# A nanobody against the THUMP domain of human THUMP domain-containing protein 1

## The starting design and how it sits

The starting nanobody (VHH): QLQLVESGGGLVQAGGSMRLSCAASRNIAFYTMGWHRQAPGKQRELVAKIDSVRTYYADSVKGRFTISRDNTKNTVYLQMNSLKVEDTAVYYCAAEDIFTDDAYWGQGTQVTVSS

Its target, the THUMP domain: DMYKTKKKKTRVILRMLPISGTCKAFLEDMKKYAETFLEPWFKAPNKGTFQIVYKSRNNSHVNREEVIRELAGIVCTLNSENKVDLTNPQYTVVVEIIKAVCCLSVVK

Co-folded model of the target and the binder:
């Protein structure tokens, strides 16, 4: 069973996300991880418009609104010129939570 | 809770200009901010709104009014030029949280345009 996230795409039946990273599905862990993970796209001098898409399964201890707001805050702290655009964003930050694992990714 | 306080209203002659300000009690980066107005005997109507990327204006004010925001001061402005008597109304600042759609309103400021 081979899942390749960086080098080659595989044709498997599982849901696949673009380039991503993982962390524990707790707010403080997600914030710490996001501060570094998001830098390639959003740290000055890079900038862009973005939205955050949040998907959660089998997790009731993490508040959706709070996660979205905190992550949006991190993006804007990396560069104050980053702006939320829910209609036609340049980037979509995907947060997928399954039980205690959080997967972050950025899609254009 | 987001609190909004309007200022800058008053009496102005037709053809004149006036700038309204709306100070917010916290960061407005993730809110759609707007101005509404209500003339006597009429329903409240949207005048202008602004989010991080776009602005919108009612047809009745396009080219005469300009909405802007200063996130460092948590303040939204409405520059009103070429004022007409029909612009007379109480102007309300409004904010809508872009993540929850919760809405918040100021108490309003009176604008009176005399001929």
């Amino acid at each position: 069973d081979m899942y390749k996230t960086k080098k080659k795409k595989t044709r498997v039946i599982l849901r696949m996300l673009p380039i991503s990273g993982t962390c524990k599905a707790f707010l403080e862990d997600m914030k710490k991880y996001a501060e570094t993970f998001l830098e390639p796209w959003f740290k000055a001098p890079n900038k862009g418009t973005f939205q955050i898409v949040y998907k959660s399964r089998n997790n009731s201890h993490v508040n959706r609104e709070e996660v979205i707001r905190e992550l949006a805050g991190i993006v804007c702290t990396l560069n104050s010129e980053n702006k939320v655009d829910l209609t036609n964003p340049q980037y979509t930050v995907v947060v997928e939570i399954i039980k205690a694992v959080c997967c972050l990714s950025v899609v254009k | 809770q987001l609190q909004l306080v309007e200022s800058g209203g008053g009496l102005v002659q037709a053809g004149g200009s006036m700038r309204l300000s709306c100070a917010a009690s916290r960061n407005i980066a993730f809110y759609t901010m707007g101005w509404h107005r209500q003339a006597p005997g009429k329903q409240r109507e949207l005048v202008a709104k602004i989010d991080s990327v776009r602005t919108y204006y009612a047809d009745s004010v396009k080219g005469r009014f300009t909405i802007s925001r200063d996130n460092t001061k948590n303040t939204v402005y409405l520059q009103m030029n070429s004022l007409k008597v029909e612009d007379t109304a109480v102007y309300y600042c409004a904010a809508e949280d872009i993540f929850t759609d919760d809405a918040y309103w100021g108490q309003g400021t009176q604008v009176t345009v005399s001929s």

Residues are numbered sequentially along each chain, not by an antibody scheme. All structures and effects here are computed predictions, judged at the interface, rather than measurements.

The binder straddles a target helix, which carries E65, I68, R69, A72, G73 and C76, and a target loop spanning K83 to T87. Its CDR2 meets the loop, while CDR1 and CDR3 touch the helix and reach target V84. Each step mutates the incumbent, the best design so far.

## CDR3, CDR1 and the helix

Step 1. What follows from D to W at position 97 with F to W at position 99? Binder D97 forms a salt bridge with target R69, and F99 rests against target I68, R69 and A72.

Result: The pair is predicted to be strongly deleterious. No reliable pose emerges. Losing the charge pair may contribute, but the two mutations cannot be separated here.

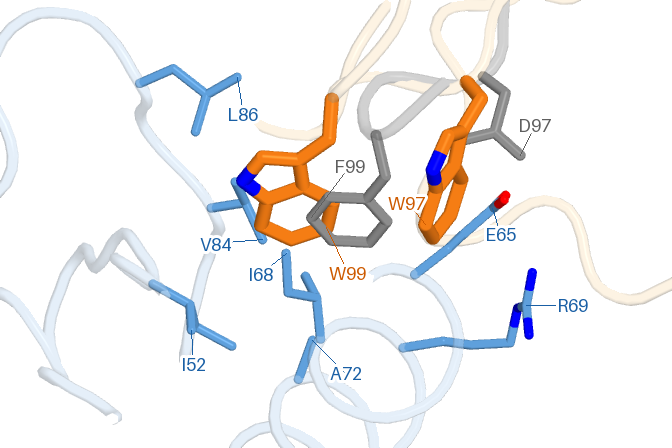
D to W at position 97 and F to W at position 99, old side chains gray and new orange, with target residues including I68, R69 and A72 in blue. In every panel, a dashed line is a polar contact in that particular model; the description keeps to bonds found in a majority of the models.

Step 2. How does A to R at position 29 fare with T to S at position 100? Binder A29 has no steady contact, while T100 lies against target E65.

Result: This variant outperforms the start in silico and becomes the incumbent. R29 grazes target G73 and C76, and S100 only brushes target E65. Such light contacts do not explain the gain.

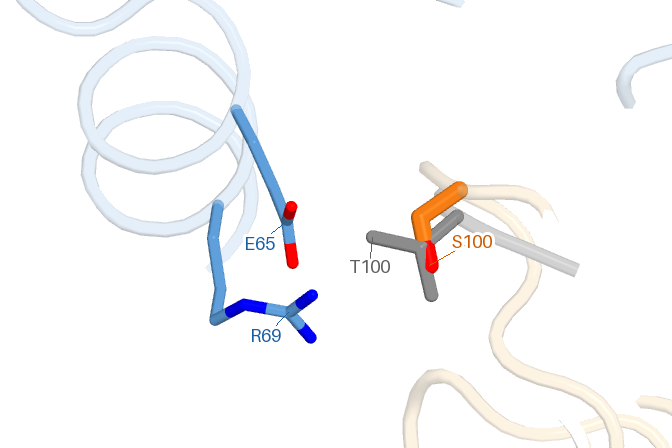
T to S at position 100, with target E65 and R69.

## CDR2, CDR3 and the target loop

Step 3. What does R to H at position 54 do? The arginine makes a salt bridge with target D85.

Result: The mutation is predicted to be neutral, and R54 stays. Histidine makes only glancing contact with target D85 and T87, suggesting that this salt bridge adds little.

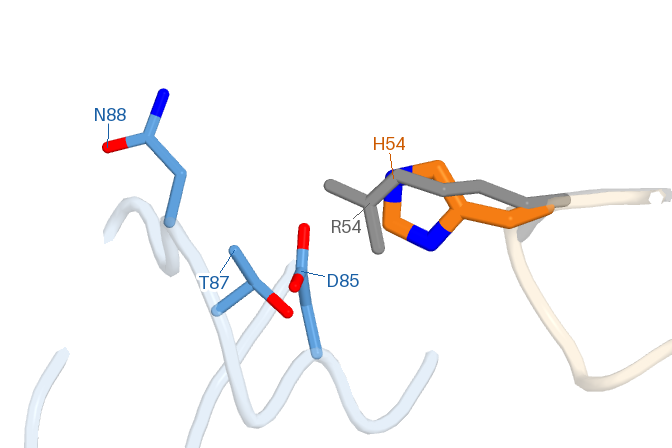
R to H at position 54, with target D85, T87 and N88.

Step 4. What about S to F at position 52 with I to F at position 98? Binder S52 touches target K83 and hydrogen-bonds to the backbone of target V84, a residue that binder I98 also contacts.

Result: The design underperforms badly in silico and cannot be placed with confidence. Phenylalanine lacks serine's hydrogen-bonding hydroxyl, a possible cause, though neither mutation is tested alone.

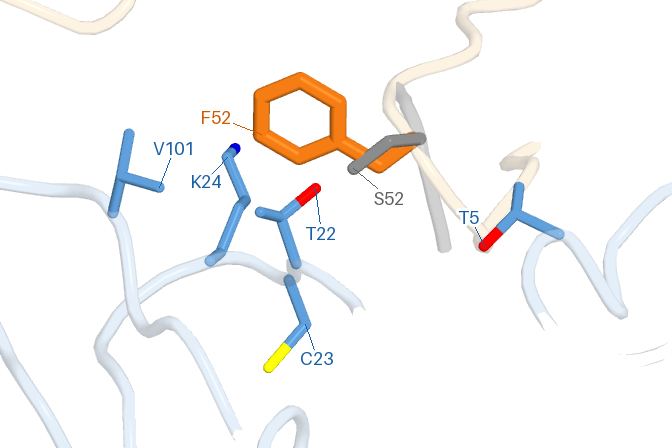
S to F at position 52, with the old binder overlaid on the new pose near target T22, C23 and K24.

Step 5. What comes of S to I at position 52 with F to W at position 99? Serine meets target K83 and the V84 backbone, and phenylalanine covers target I68, R69 and A72.

Result: The combination is predicted to be severely damaging. Its pose is uncertain. Both variants that replace S52 fare poorly, hinting that a small polar residue suits this spot, but each carries a second mutation.

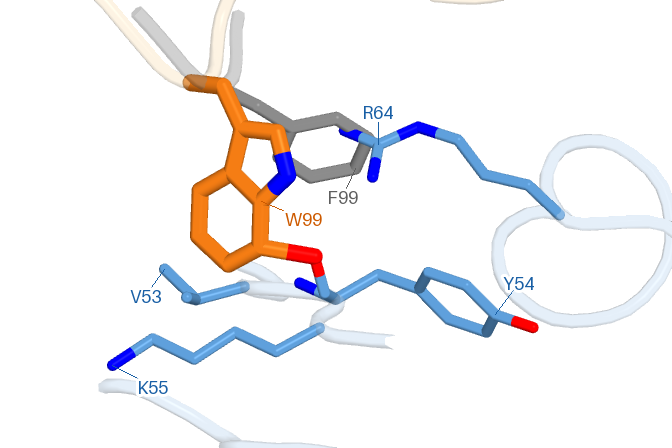
F to W at position 99, with the old binder overlaid on the new pose near target Y54, K55 and R64.

Step 6. How does V to Q at position 53 compare? The valine nestles against target K83 and D85.

Result: This single mutation is predicted to be highly deleterious. No dependable pose remains. Compact valine probably fits against the carbon portions of those charged residues better than long, polar glutamine.

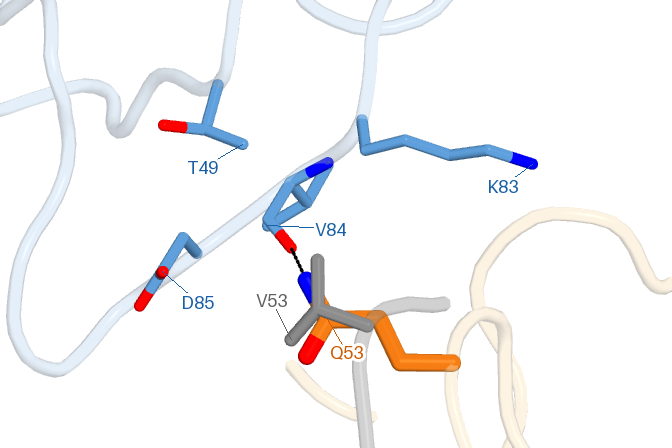
V to Q at position 53, with target K83, V84 and D85.

## Where helix and loop meet

Step 7. What happens with R to N at position 29 and F to V at position 30? Binder R29 skims target G73 and C76, while F30 lies across target A72, G73, C76 and V84.

Result: In silico, the pair underperforms by a wide margin. The binder finds no settled position. Valine may be too short to cover the ring's patch, although losing R29 could also matter.

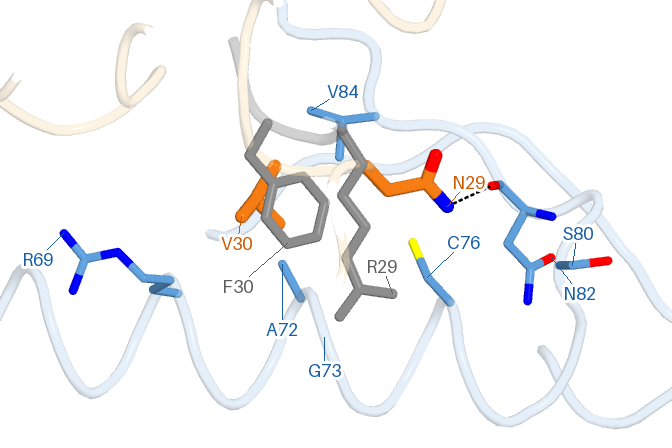
R to N at position 29 and F to V at position 30, with target A72, G73, C76 and V84.

Step 8. What is the effect of I to Y at position 98? The isoleucine leans on target V84.

Result: Tyrosine is predicted to be beneficial, and joins R29 and S100 in the incumbent. The pose shifts, and Y98 contacts target L86 as well as V84. Its longer, flat side chain plausibly buries more of the loop's hydrophobic surface.

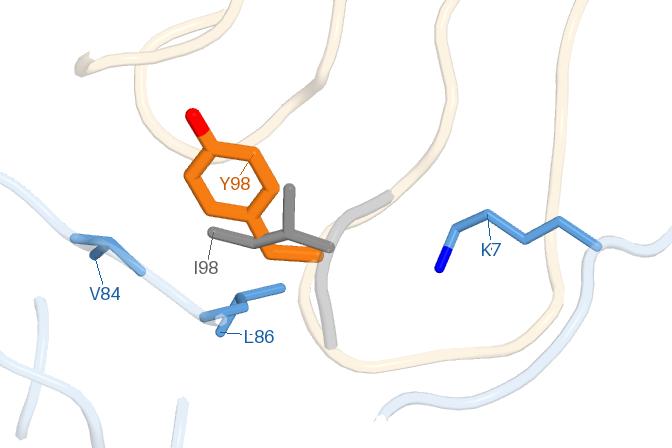
I to Y at position 98, with the old binder overlaid on the new pose near target K7, V84 and L86.

Step 9. What does F to Y at position 30 change? The original ring covers target A72, G73, C76 and V84.

Result: The added hydroxyl is predicted to be strongly damaging. Y30 hydrogen-bonds to the backbone of target A72 and keeps the ring's contacts except G73. Elsewhere, binder R29 and H36 settle against target C76 and Y3, respectively, but binder R26 nears the like-charged target R69, and binder R54 loses a hydrogen bond to target T87. Accommodating the hydroxyl may cost more than its new bond returns.

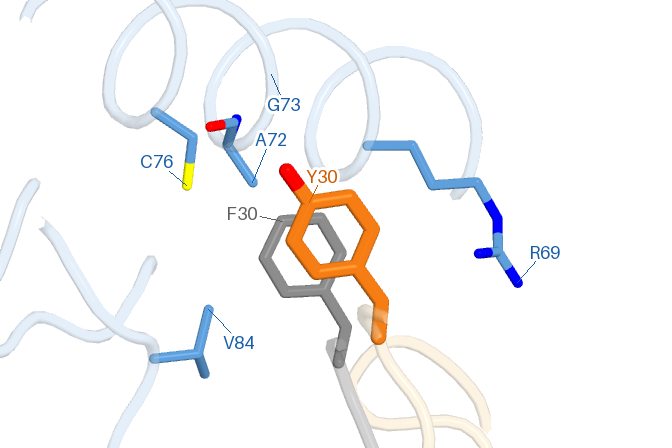
F to Y at position 30, with target A72, G73, C76 and V84.

Step 10. How does the design respond to F to S at position 99? The ring sits on target I68, R69 and A72.

Result: Serine underperforms heavily in silico, leaving the pose unresolved. A small polar side chain probably cannot cover this largely nonpolar stretch of helix.

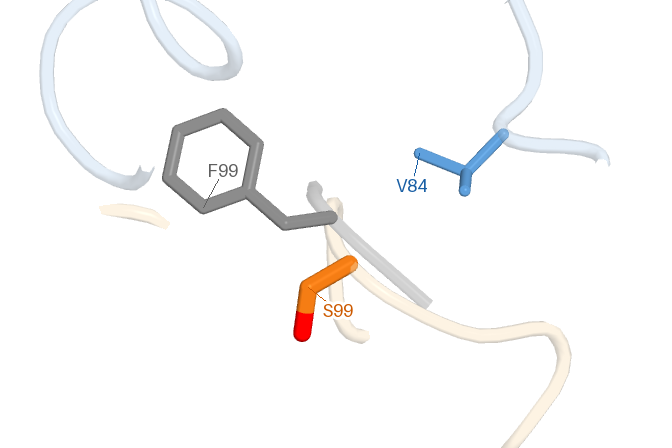
F to S at position 99, with the old binder overlaid on the new pose near target V84.

Step 11. And F to D at position 30? Phenylalanine links target A72, G73 and C76 on the helix to V84 on the loop.

Result: Aspartate is predicted to be severely deleterious. There is no trustworthy pose, perhaps because a charge that prefers water replaces a ring suited to a nonpolar patch.

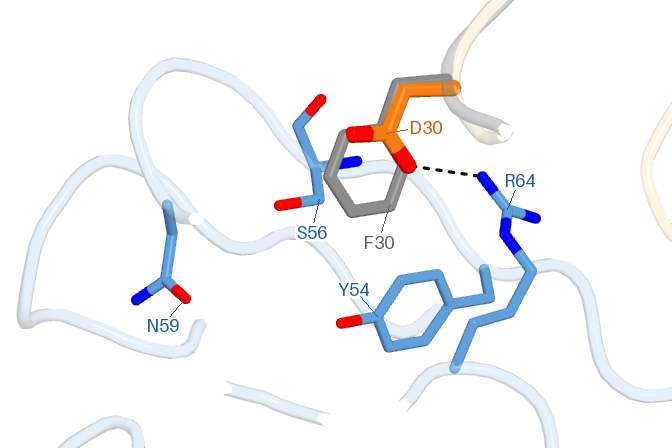
F to D at position 30, with the old binder overlaid on the new pose near target Y54, S56 and R64.

## The rim of the interface

Step 12. What follows from R to W at position 29? The arginine lightly touches target G73 and C76.

Result: The variant greatly underperforms the incumbent in silico. The pose moves, and W29 just reaches target S80. Binder S52 stops packing against target K83, and binder R54 loses its hydrogen bond to target T87. The rigid ring may be displacing CDR2 indirectly.

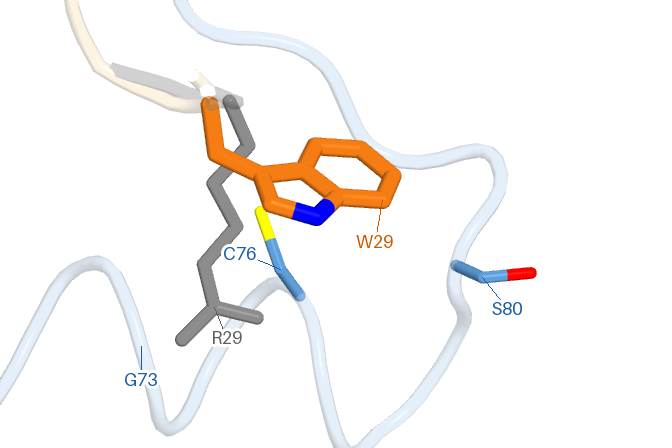
R to W at position 29, with target G73, C76 and S80.

Step 13. What does Y to W at position 104 do? This CDR3 tyrosine has no consistent target partner.

Result: The mutation is predicted to be deleterious, though less so than the preceding one. W104 has no steady partner either. Binder H36 gains contact with target Y3, and binder Q43 and R44 with target M2, none of which explains the decline.

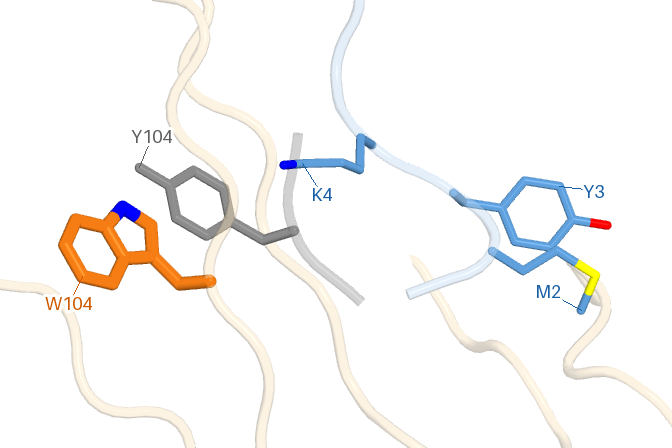
Y to W at position 104, with target M2, Y3 and K4.

Step 14. How does R to A at position 29 fare? This restores the starting residue where arginine brushes target G73 and C76.

Result: The reversal is predicted to be highly damaging, and no clear pose emerges. R29 therefore matters in this background and may underlie the gain in step 2, though its faint contacts do not show why.

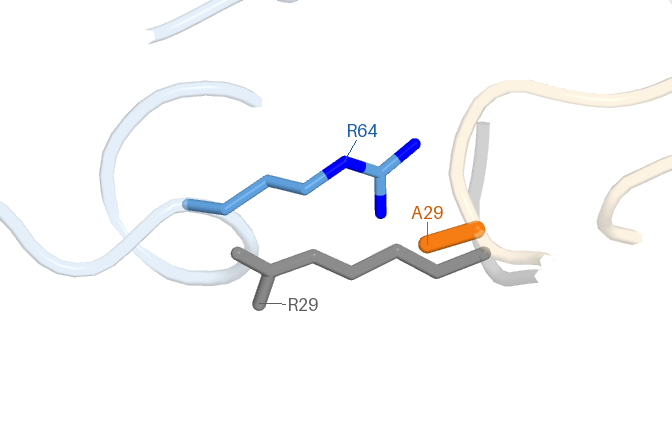
R to A at position 29, with the old binder overlaid on the new pose near target R64.

## CDR3 on the helix face

Step 15. What comes of E to D at position 96 with F to Q at position 99? Binder E96 lacks a steady contact, while F99 presses on target I68, R69 and A72.

Result: Together they are predicted to be strongly deleterious. The binder's placement is uncertain. Losing the ring is the likelier cause, given step 10, but D96 is not tested separately.

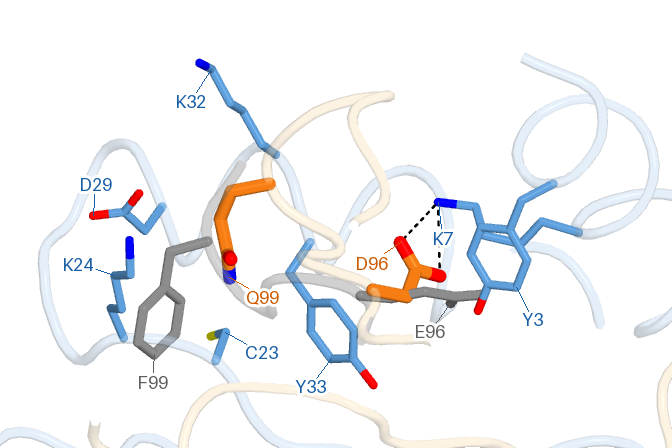
E to D at position 96 and F to Q at position 99, with the old binder overlaid on the new pose near target K24, D29 and Y33.

Step 16. What about F to W at position 99 alone? The phenylalanine contacts target I68, R69 and A72.

Result: Tryptophan is predicted to be advantageous and enters the incumbent. In a shifted pose, W99 keeps those contacts and adds target V84. Binder F30 gains target R69, while binder S52 no longer packs against target K83. The larger ring seems to bridge helix and loop. This casts suspicion on the partner mutations in steps 1 and 5, although those designs also lack Y98.

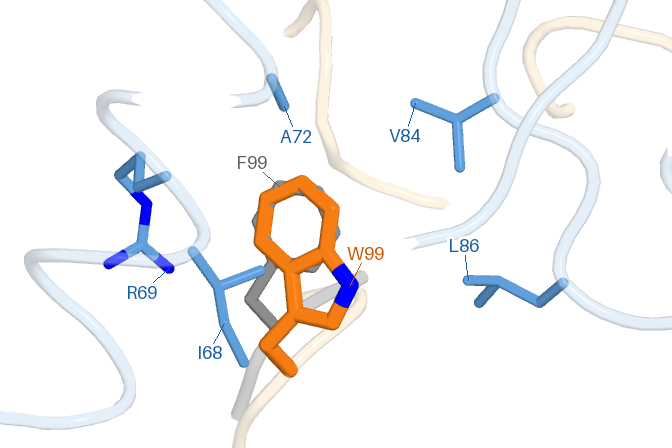
F to W at position 99, with target I68, R69, A72 and V84.

## The whole interface

The best design overall: QLQLVESGGGLVQAGGSMRLSCAASRNIRFYTMGWHRQAPGKQRELVAKIDSVRTYYADSVKGRFTISRDNTKNTVYLQMNSLKVEDTAVYYCAAEDYWSDDAYWGQGTQVTVSS

It carries A to R at position 29, I to Y at position 98, F to W at position 99 and T to S at position 100. It far outperforms the start in silico, with a confidently predicted interface.

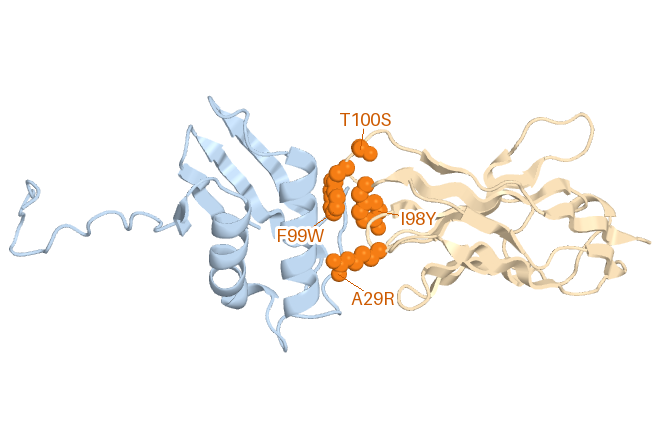
The final complex, with the target pale blue, the binder pale orange and side chains that differ from the start as orange spheres.

## What this target wants

The predictions favor aromatic side chains gathered around target V84, where helix meets loop. Binder F30 covers the patch at target A72, G73 and C76, binder W99 spans from target I68 to V84, and binder Y98 extends to target L86.

Along the target loop, they favor compact V53 in the binder and, less certainly, S52 with its bond to the V84 backbone. Binder D97 pairs with target R69 but is never varied alone, whereas the salt bridge from binder R54 appears dispensable. At the rim, arginine is preferred at position 29 despite its light contact.

The predictions disfavor tyrosine or aspartate at binder position 30, polar non-aromatic residues at 99, glutamine at 53, alanine or tryptophan at 29, and tryptophan at 104. A larger ring appears to help where it reaches more of the hydrophobic surface around target V84.